Review of a minibinder against a bacterial pyruvate/ketoisovalerate oxidoreductase catalytic domain-containing protein

Starting design, a 77-residue minibinder: MKIKKIVSEEPPQKVEDGDSLIEQKDNLITITNLDTGEVEEELHVHGGFGPAEIDDLDLAFDLFVQLAEEFLDFLEN

Target: MKNKLKNKMKEVNNILIVGLGGQGVLLASDVISIAAFKSGYDIKKSEVHGMSQRGGSVTTHIRFGSKIYSPLIKRGEADFILTLKNSEIGRVKDFLSGDGKIISVPEGLLDKLENKKTLNIAMIGILSKYLNISIDIWEKVIKETVPLKFQQLNLEAFEIGREGEFFIG

The starting design lay with its fourth strand antiparallel to a target strand. Binder Glu40, Glu42, His44 and His46 formed backbone hydrogen bonds with target Met51, His49, Glu47 and Lys45, respectively. Binder Leu43 and the helix residues Leu67 and Phe71 gathered around target Leu72, while binder Phe74 rested on target Val48, Thr59, His61 and Phe95. On the same helix, Glu70 and Asp73 formed salt bridges with target Lys74 and Arg75.

All structures here were modelled, and every effect on binding is a prediction drawn from them, not a measurement. Each step made substitutions in the incumbent, the best binder up to that point, and was judged against it.

1. The substitution p.Phe49Asn replaced a loop residue that lay against target Lys44 and Tyr69. Predicted affinity was about level, and the incumbent stayed. Asn49 only grazed target Lys44 and Lys67, and binder Glu41 lost its contacts with target Gly50 and Ser52. The aromatic ring seemed dispensable in this background.

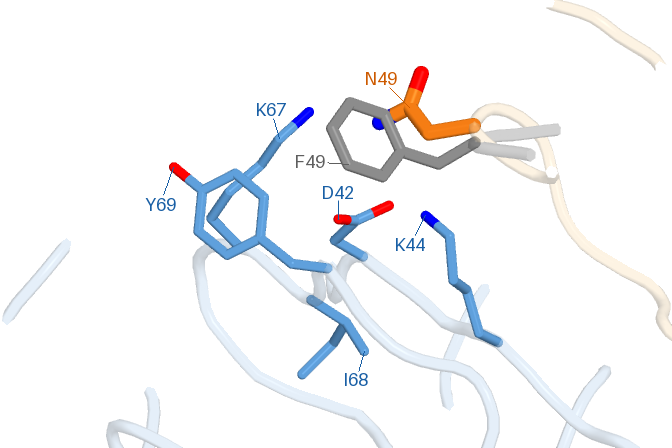
Close-up of p.Phe49Asn near target Lys44, Lys67 and Tyr69, with the old side chain gray, the new one orange and target residues blue. Only one of the repeated predictions is pictured each time, with dashes for its possible hydrogen bonds; the text follows the consensus of the predictions, so the two can differ.

2. In p.Leu43Ala + p.Glu76Ala + p.Asn77Leu, the strand leucine had touched target Ser46 and Leu72. Near the C-terminus, Glu76 had brushed target Arg75 and Asn77 had rested against it. The variant was a poorer predicted binder and was dropped. It could not be placed reliably on the target. Shortening Leu43 may have left a gap in the hydrophobic contact, but the three effects could not be separated.

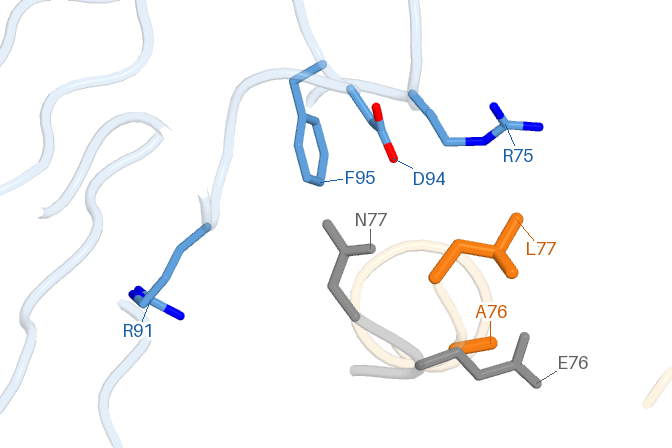
Close-up of p.Glu76Ala and p.Asn77Leu with target Arg75, Arg91, Asp94 and Phe95.

3. The strand residue changed by p.His44Gln had paired with the backbone of target Glu47 and leaned on target His49. The modelled interface was about as good as before, so histidine remained. Gln44 kept the backbone bond but lost the His49 contact, suggesting that the main chain did most of the work here.

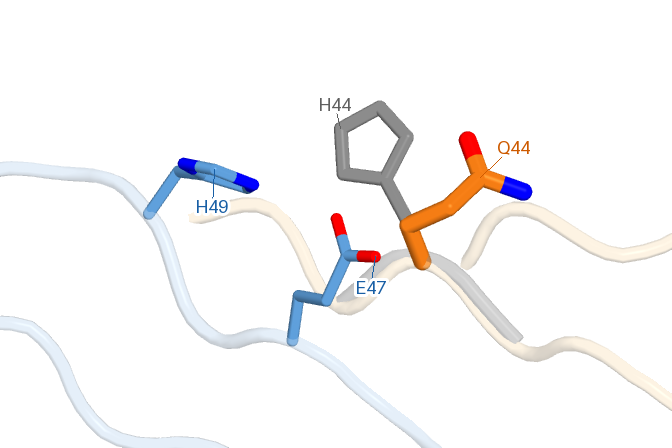
Close-up of p.His44Gln with target Glu47 and His49.

4. With p.Leu43Gln, the leucine touching target Ser46 and Leu72 was changed alone. Predicted affinity fell, and the incumbent stood. No dependable binding mode emerged. Glutamine is close to leucine in size, so the likely trouble was a polar amide in a nonpolar contact. Together with step 2, this pointed to a need for hydrophobic bulk at position 43.

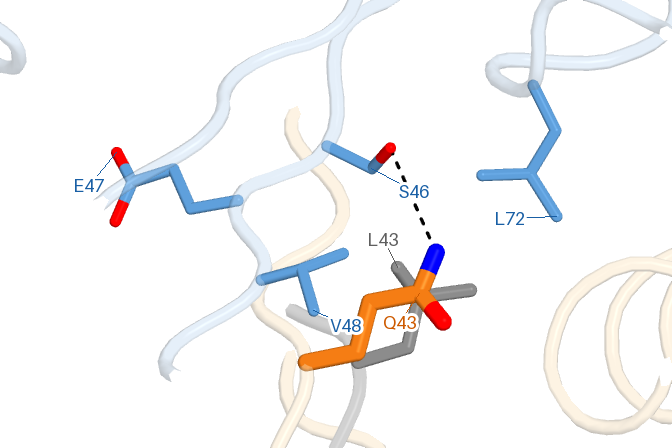
Close-up of p.Leu43Gln with target Ser46, Glu47, Val48 and Leu72.

5. On the helix, p.Glu70Tyr replaced a glutamate that hydrogen-bonded to target Ser70, touched target Leu72 and formed a salt bridge with target Lys74. The result was a poorer predicted binder, which was set aside. Its position on the target was uncertain. A bulky, neutral ring probably could not reproduce the carboxylate's polar interactions.

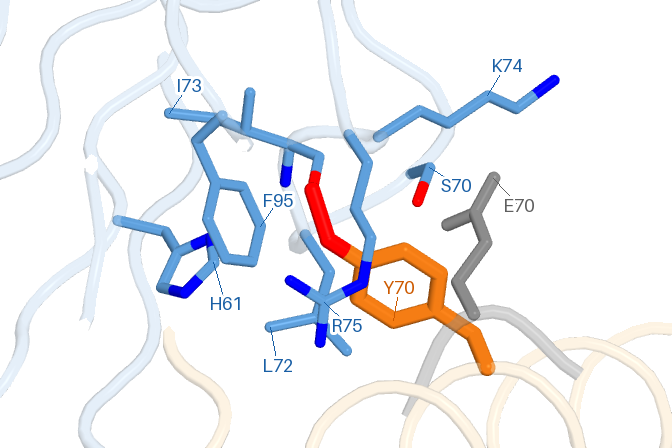
Close-up of p.Glu70Tyr with target Ser70, Leu72, Lys74 and Arg75.

6. Further along the helix, p.Phe74Met exchanged the ring that covered target Val48, Thr59, His61 and Phe95. Predicted affinity held roughly steady, and phenylalanine stayed. Met74 still reached Val48 and Phe95 and gained a backbone hydrogen bond to target Arg75, but no longer met Thr59 or His61. This patch apparently accepted a flexible hydrophobic side chain as well as an aromatic one.

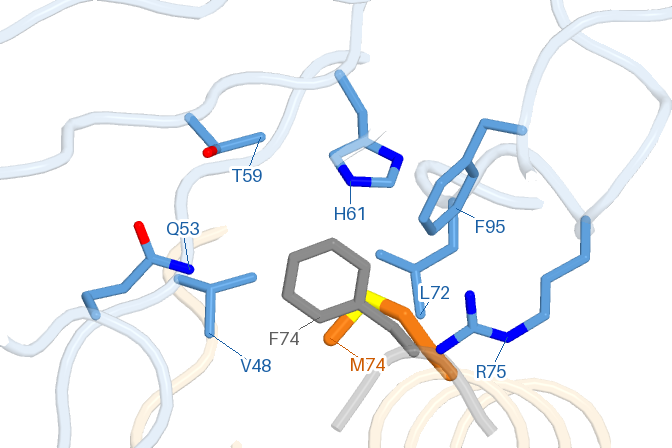
Close-up of p.Phe74Met with target Val48, Thr59, His61, Arg75 and Phe95.

7. The helix aspartate removed by p.Asp73Pro had engaged target Arg75 through a salt bridge, a backbone hydrogen bond and close contact. The modelled interface deteriorated, and the substitution was discarded. The variant had no convincing placement on the target. Proline removes both the charge and the amide hydrogen that a helix uses, so a lost ion pair, a distorted helix or both could have been responsible.

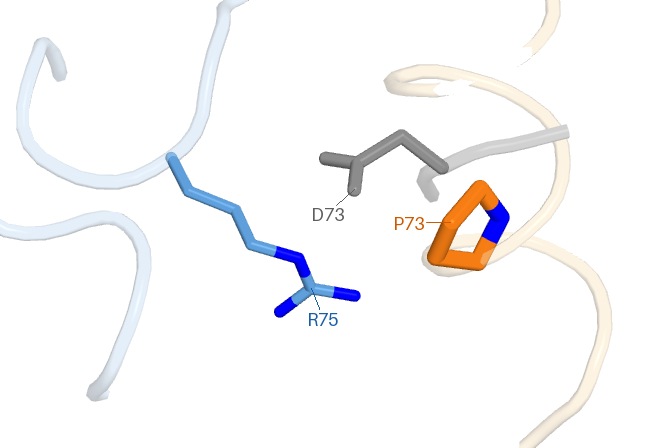
Close-up of p.Asp73Pro with target Arg75, the variant laid onto the earlier design's pose.

8. In the loop after the fourth strand, p.Gly47Ser altered a residue whose backbone hydrogen-bonded to target Lys44. There was little change in predicted affinity, and the incumbent was retained. Ser47 lay against Lys44 without that bond, while binder Glu41 lost some of its contacts with target Gly50 and Ser52. The loop apparently did not need glycine here.

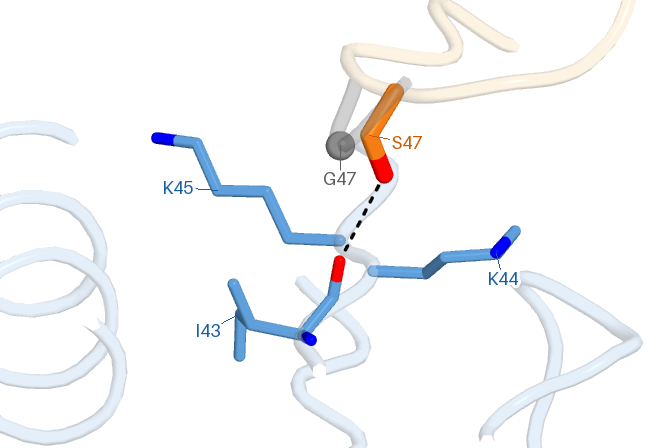
Close-up of p.Gly47Ser with target Ile43, Lys44 and Lys45.

9. The substitution p.Glu41Trp replaced a strand glutamate that touched target Gly50 and hydrogen-bonded to target Ser52. Predicted affinity rose, and the variant became the incumbent. Trp41 gave up the Ser52 bonds but spread across target Val48, His49, Gly50 and Arg54. Because glycine has no side chain, it probably left room for the broad indole to lie against the target strand. The added buried surface seemed to outweigh the polar bonds, some of which had already lapsed harmlessly in steps 1 and 8.

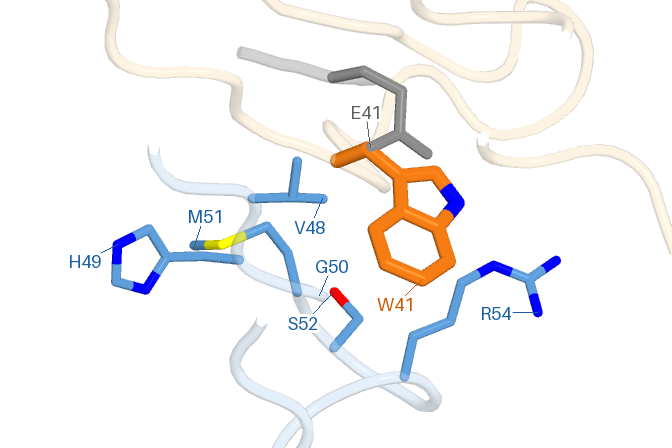
Close-up of p.Glu41Trp with target Val48, His49, Gly50, Ser52 and Arg54.

10. The pair p.Val15Ala + p.Gly50Ala changed a first-strand residue and a loop residue, neither in steady contact with the target. This was a better predicted binder, and both were carried forward. The alanines made no steady contact either, but binder Phe49 gained contacts with target Lys44 and Ser70, and binder Leu67 lost target Leu72. Alanine at position 50 may have stiffened the loop, although neither substitution was tested alone.

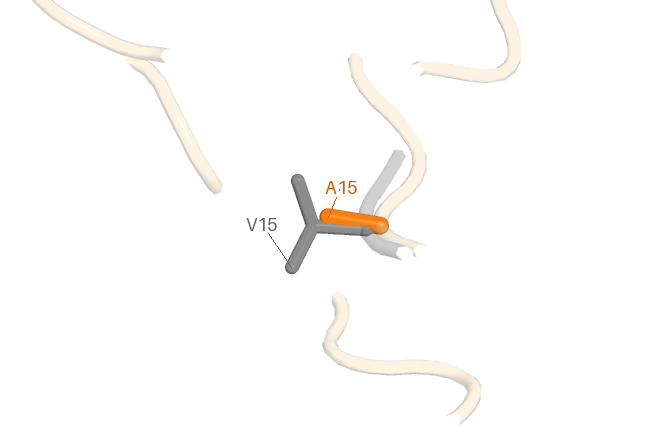
Close-up of p.Val15Ala, with no target residue near enough to be drawn.

11. With p.Leu59Glu, a charge replaced a helix leucine that had no steady target contact. Predicted affinity fell, so the incumbent was kept. Glu59 did not engage the target either, and the contacts offered no explanation.

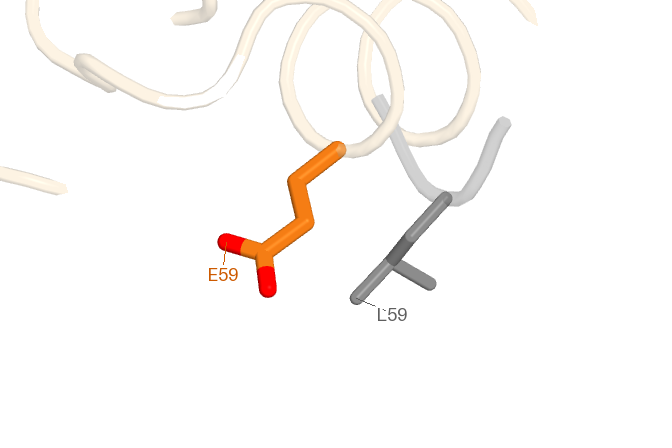
Close-up of p.Leu59Glu, with no target residue within drawing range.

12. The set p.Gln13Phe + p.Asp17Tyr + p.Asn77Gln changed two first-strand residues with no steady target contact and the terminal asparagine, which grazed target Arg75 and Arg91. The modelled interface improved, and this variant took over as incumbent. None of the new side chains held a steady target contact, though binder Phe74 now also reached target Val92. The helix end may have settled more snugly, but no single substitution could be credited.

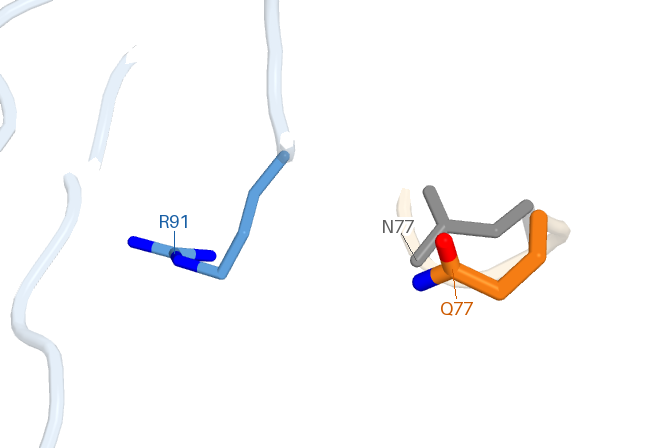
Close-up of p.Asn77Gln with target Arg91.

13. In p.Glu40Met + p.Leu67Met + p.Phe71Val, the strand glutamate had paired with the backbone of target Met51, and the helix residues Leu67 and Phe71 had touched target Pro71 and Val48, respectively. Predicted affinity fell steeply, and all three were dropped. The complex could not be modelled with confidence. A small, β-branched valine at position 71 could have both opened a cavity and weakened the helix, but the other substitutions may have contributed.

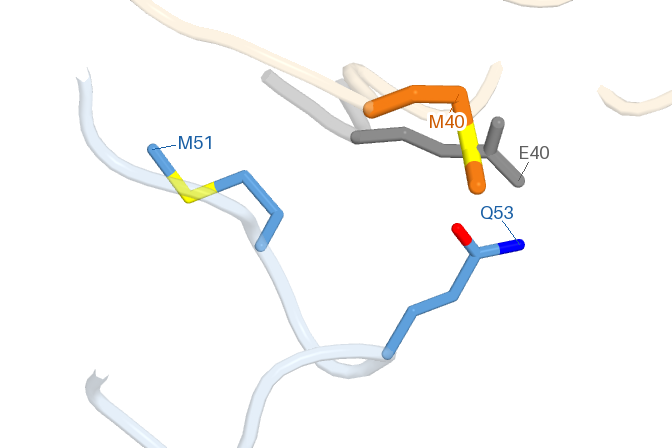
Close-up of p.Glu40Met with target Met51 and Gln53.

14. The combination p.Leu43Arg + p.Glu76Arg replaced the strand leucine resting on target Leu72 and a helix glutamate whose backbone bonded to target Arg75. The variant was a much poorer predicted binder and was not kept. It found no reliable position on the target. A charge in the hydrophobic contact at position 43 was the likelier cause, given step 4, though Arg76 may also have been repelled by target Arg75.

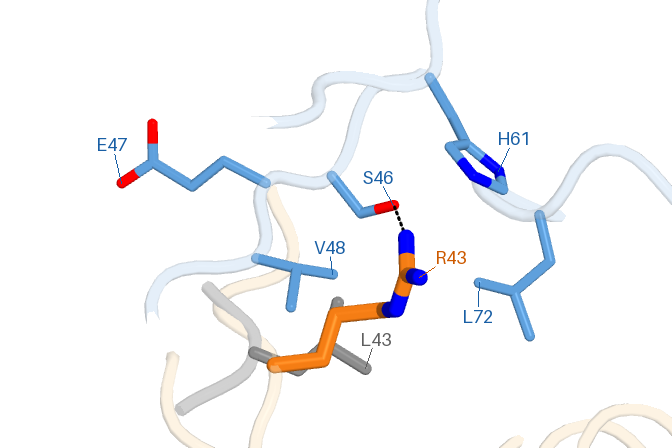
Close-up of p.Leu43Arg with target Ser46, Val48, His61 and Leu72.

15. For p.Glu42Ile + p.Glu70Tyr, the strand glutamate had paired with target His49 and touched target Met51, while the helix glutamate had bonded to target Ser70 and touched target Leu72. The modelled interface deteriorated sharply, leaving the incumbent in place. Ile42 preserved the contacts at its position, whereas Tyr70 lay against target Leu72 and Lys74 without the Ser70 bond. Tyr70 had been unfavorable alone in step 5 and probably accounted for part of the loss.

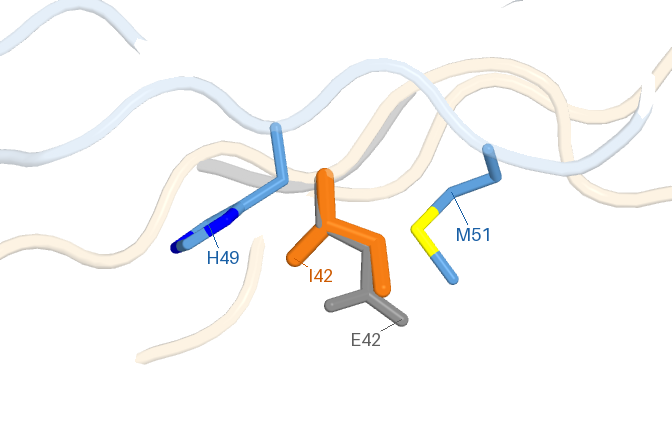
Close-up of p.Glu42Ile with target His49 and Met51.

16. The substitution p.Leu59Glu was made again, now in the incumbent from step 12, where the helix leucine still lacked steady target contact. Predicted affinity was essentially unchanged, and leucine stayed. Glu59 again made no steady contact. The contrast with step 11 could have reflected the new background or variation between predictions.

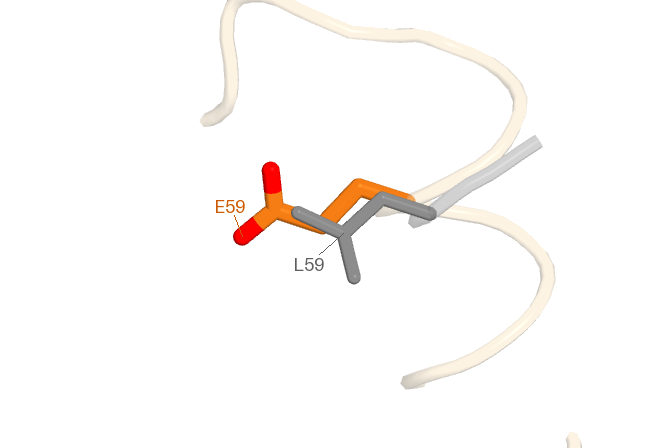
Close-up of p.Leu59Glu, with no target residue close enough to appear.

17. In p.Glu40Gln + p.Glu42Met + p.Glu70Lys, the two strand glutamates had paired with target Met51 and His49, with Glu42 also touching Met51. The helix glutamate had engaged target Ser70 and Leu72. A poorer predicted binder resulted, and the incumbent stood. All of those contacts survived, so they did not explain the loss. Removing three acids and adding a base may have been unfavorable near target Arg54, Lys74 and Arg75.

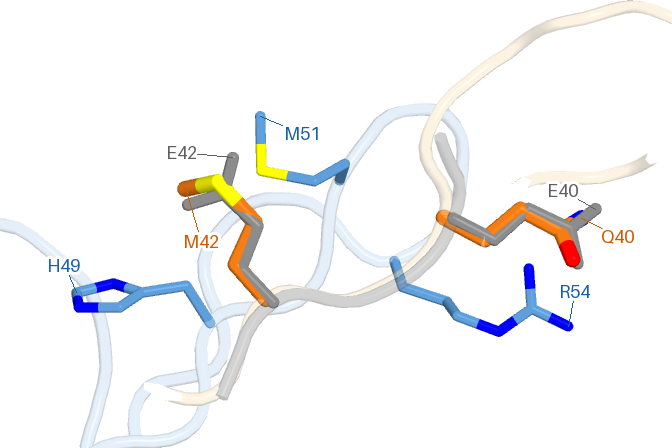
Close-up of p.Glu40Gln and p.Glu42Met with target His49, Met51 and Arg54.

18. The loop glycine replaced by p.Gly47Asp had been in only light contact with target Lys44. Predicted affinity rose, and the variant became the incumbent. Asp47 had no steady target contact. Binder Val39 gained a backbone hydrogen bond to target Ser52, and binder His46 settled against target Glu47 while losing its backbone pairing with target Lys45. Binder Val45 and Phe49 lost target Pro71 and Ser70, respectively. Since serine had been neutral in an earlier background, longer-range attraction to target Lys44 and Lys45 was plausible, as was a change in loop shape.

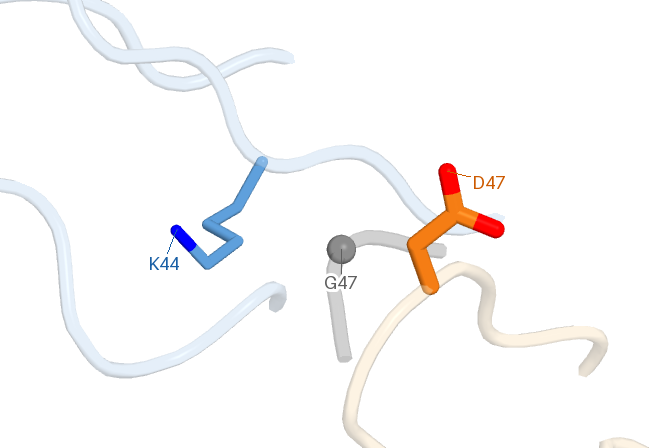
Close-up of p.Gly47Asp with target Lys44.

The best design overall came from step 18 and carried p.Gln13Phe + p.Val15Ala + p.Asp17Tyr + p.Glu41Trp + p.Gly47Asp + p.Gly50Ala + p.Asn77Gln. It was a far better predicted binder than the start, with a confidently modelled interface in which binder Glu40 formed a salt bridge with target Arg54 and binder Gln77 touched target Phe95.

Final design: MKIKKIVSEEPPFKAEYGDSLIEQKDNLITITNLDTGEVEWELHVHDGFAPAEIDDLDLAFDLFVQLAEEFLDFLEQ

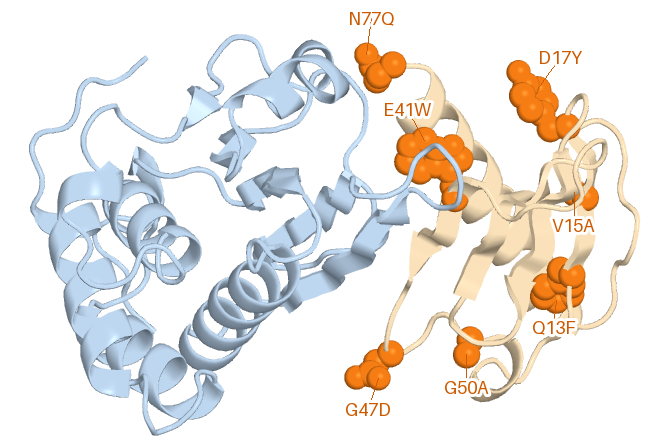
The whole final complex, with the target pale blue, the binder pale orange and side chains that differ from the start shown as orange spheres.

The predictions favored a binder whose positions 40, 42 and 44 paired by backbone with target Met51, His49 and Glu47. On that strand, they favored tryptophan at 41 to cover target Val48 through Gly50 and Arg54, and leucine at 43 against target Leu72. On the helix, position 74 suited a large hydrophobic side chain, phenylalanine or methionine, over target Val48 and Phe95. Leu67 and Phe71 continued the nonpolar face, although they were never varied singly.

Around this core, the predictions favored acids: Glu70 by target Ser70, Asp73 by target Arg75, Asp47 in the loop and, less certainly, Glu40 by target Arg54. Positions 44 and 49 each tolerated a polar amide. The models argued against a polar residue at 43, tyrosine at 70 and proline at 73. On the evidence of combined substitutions only, they also disfavored a small or charged residue at 43, shrinking Phe71, and making the face presented to this basic target surface more positive.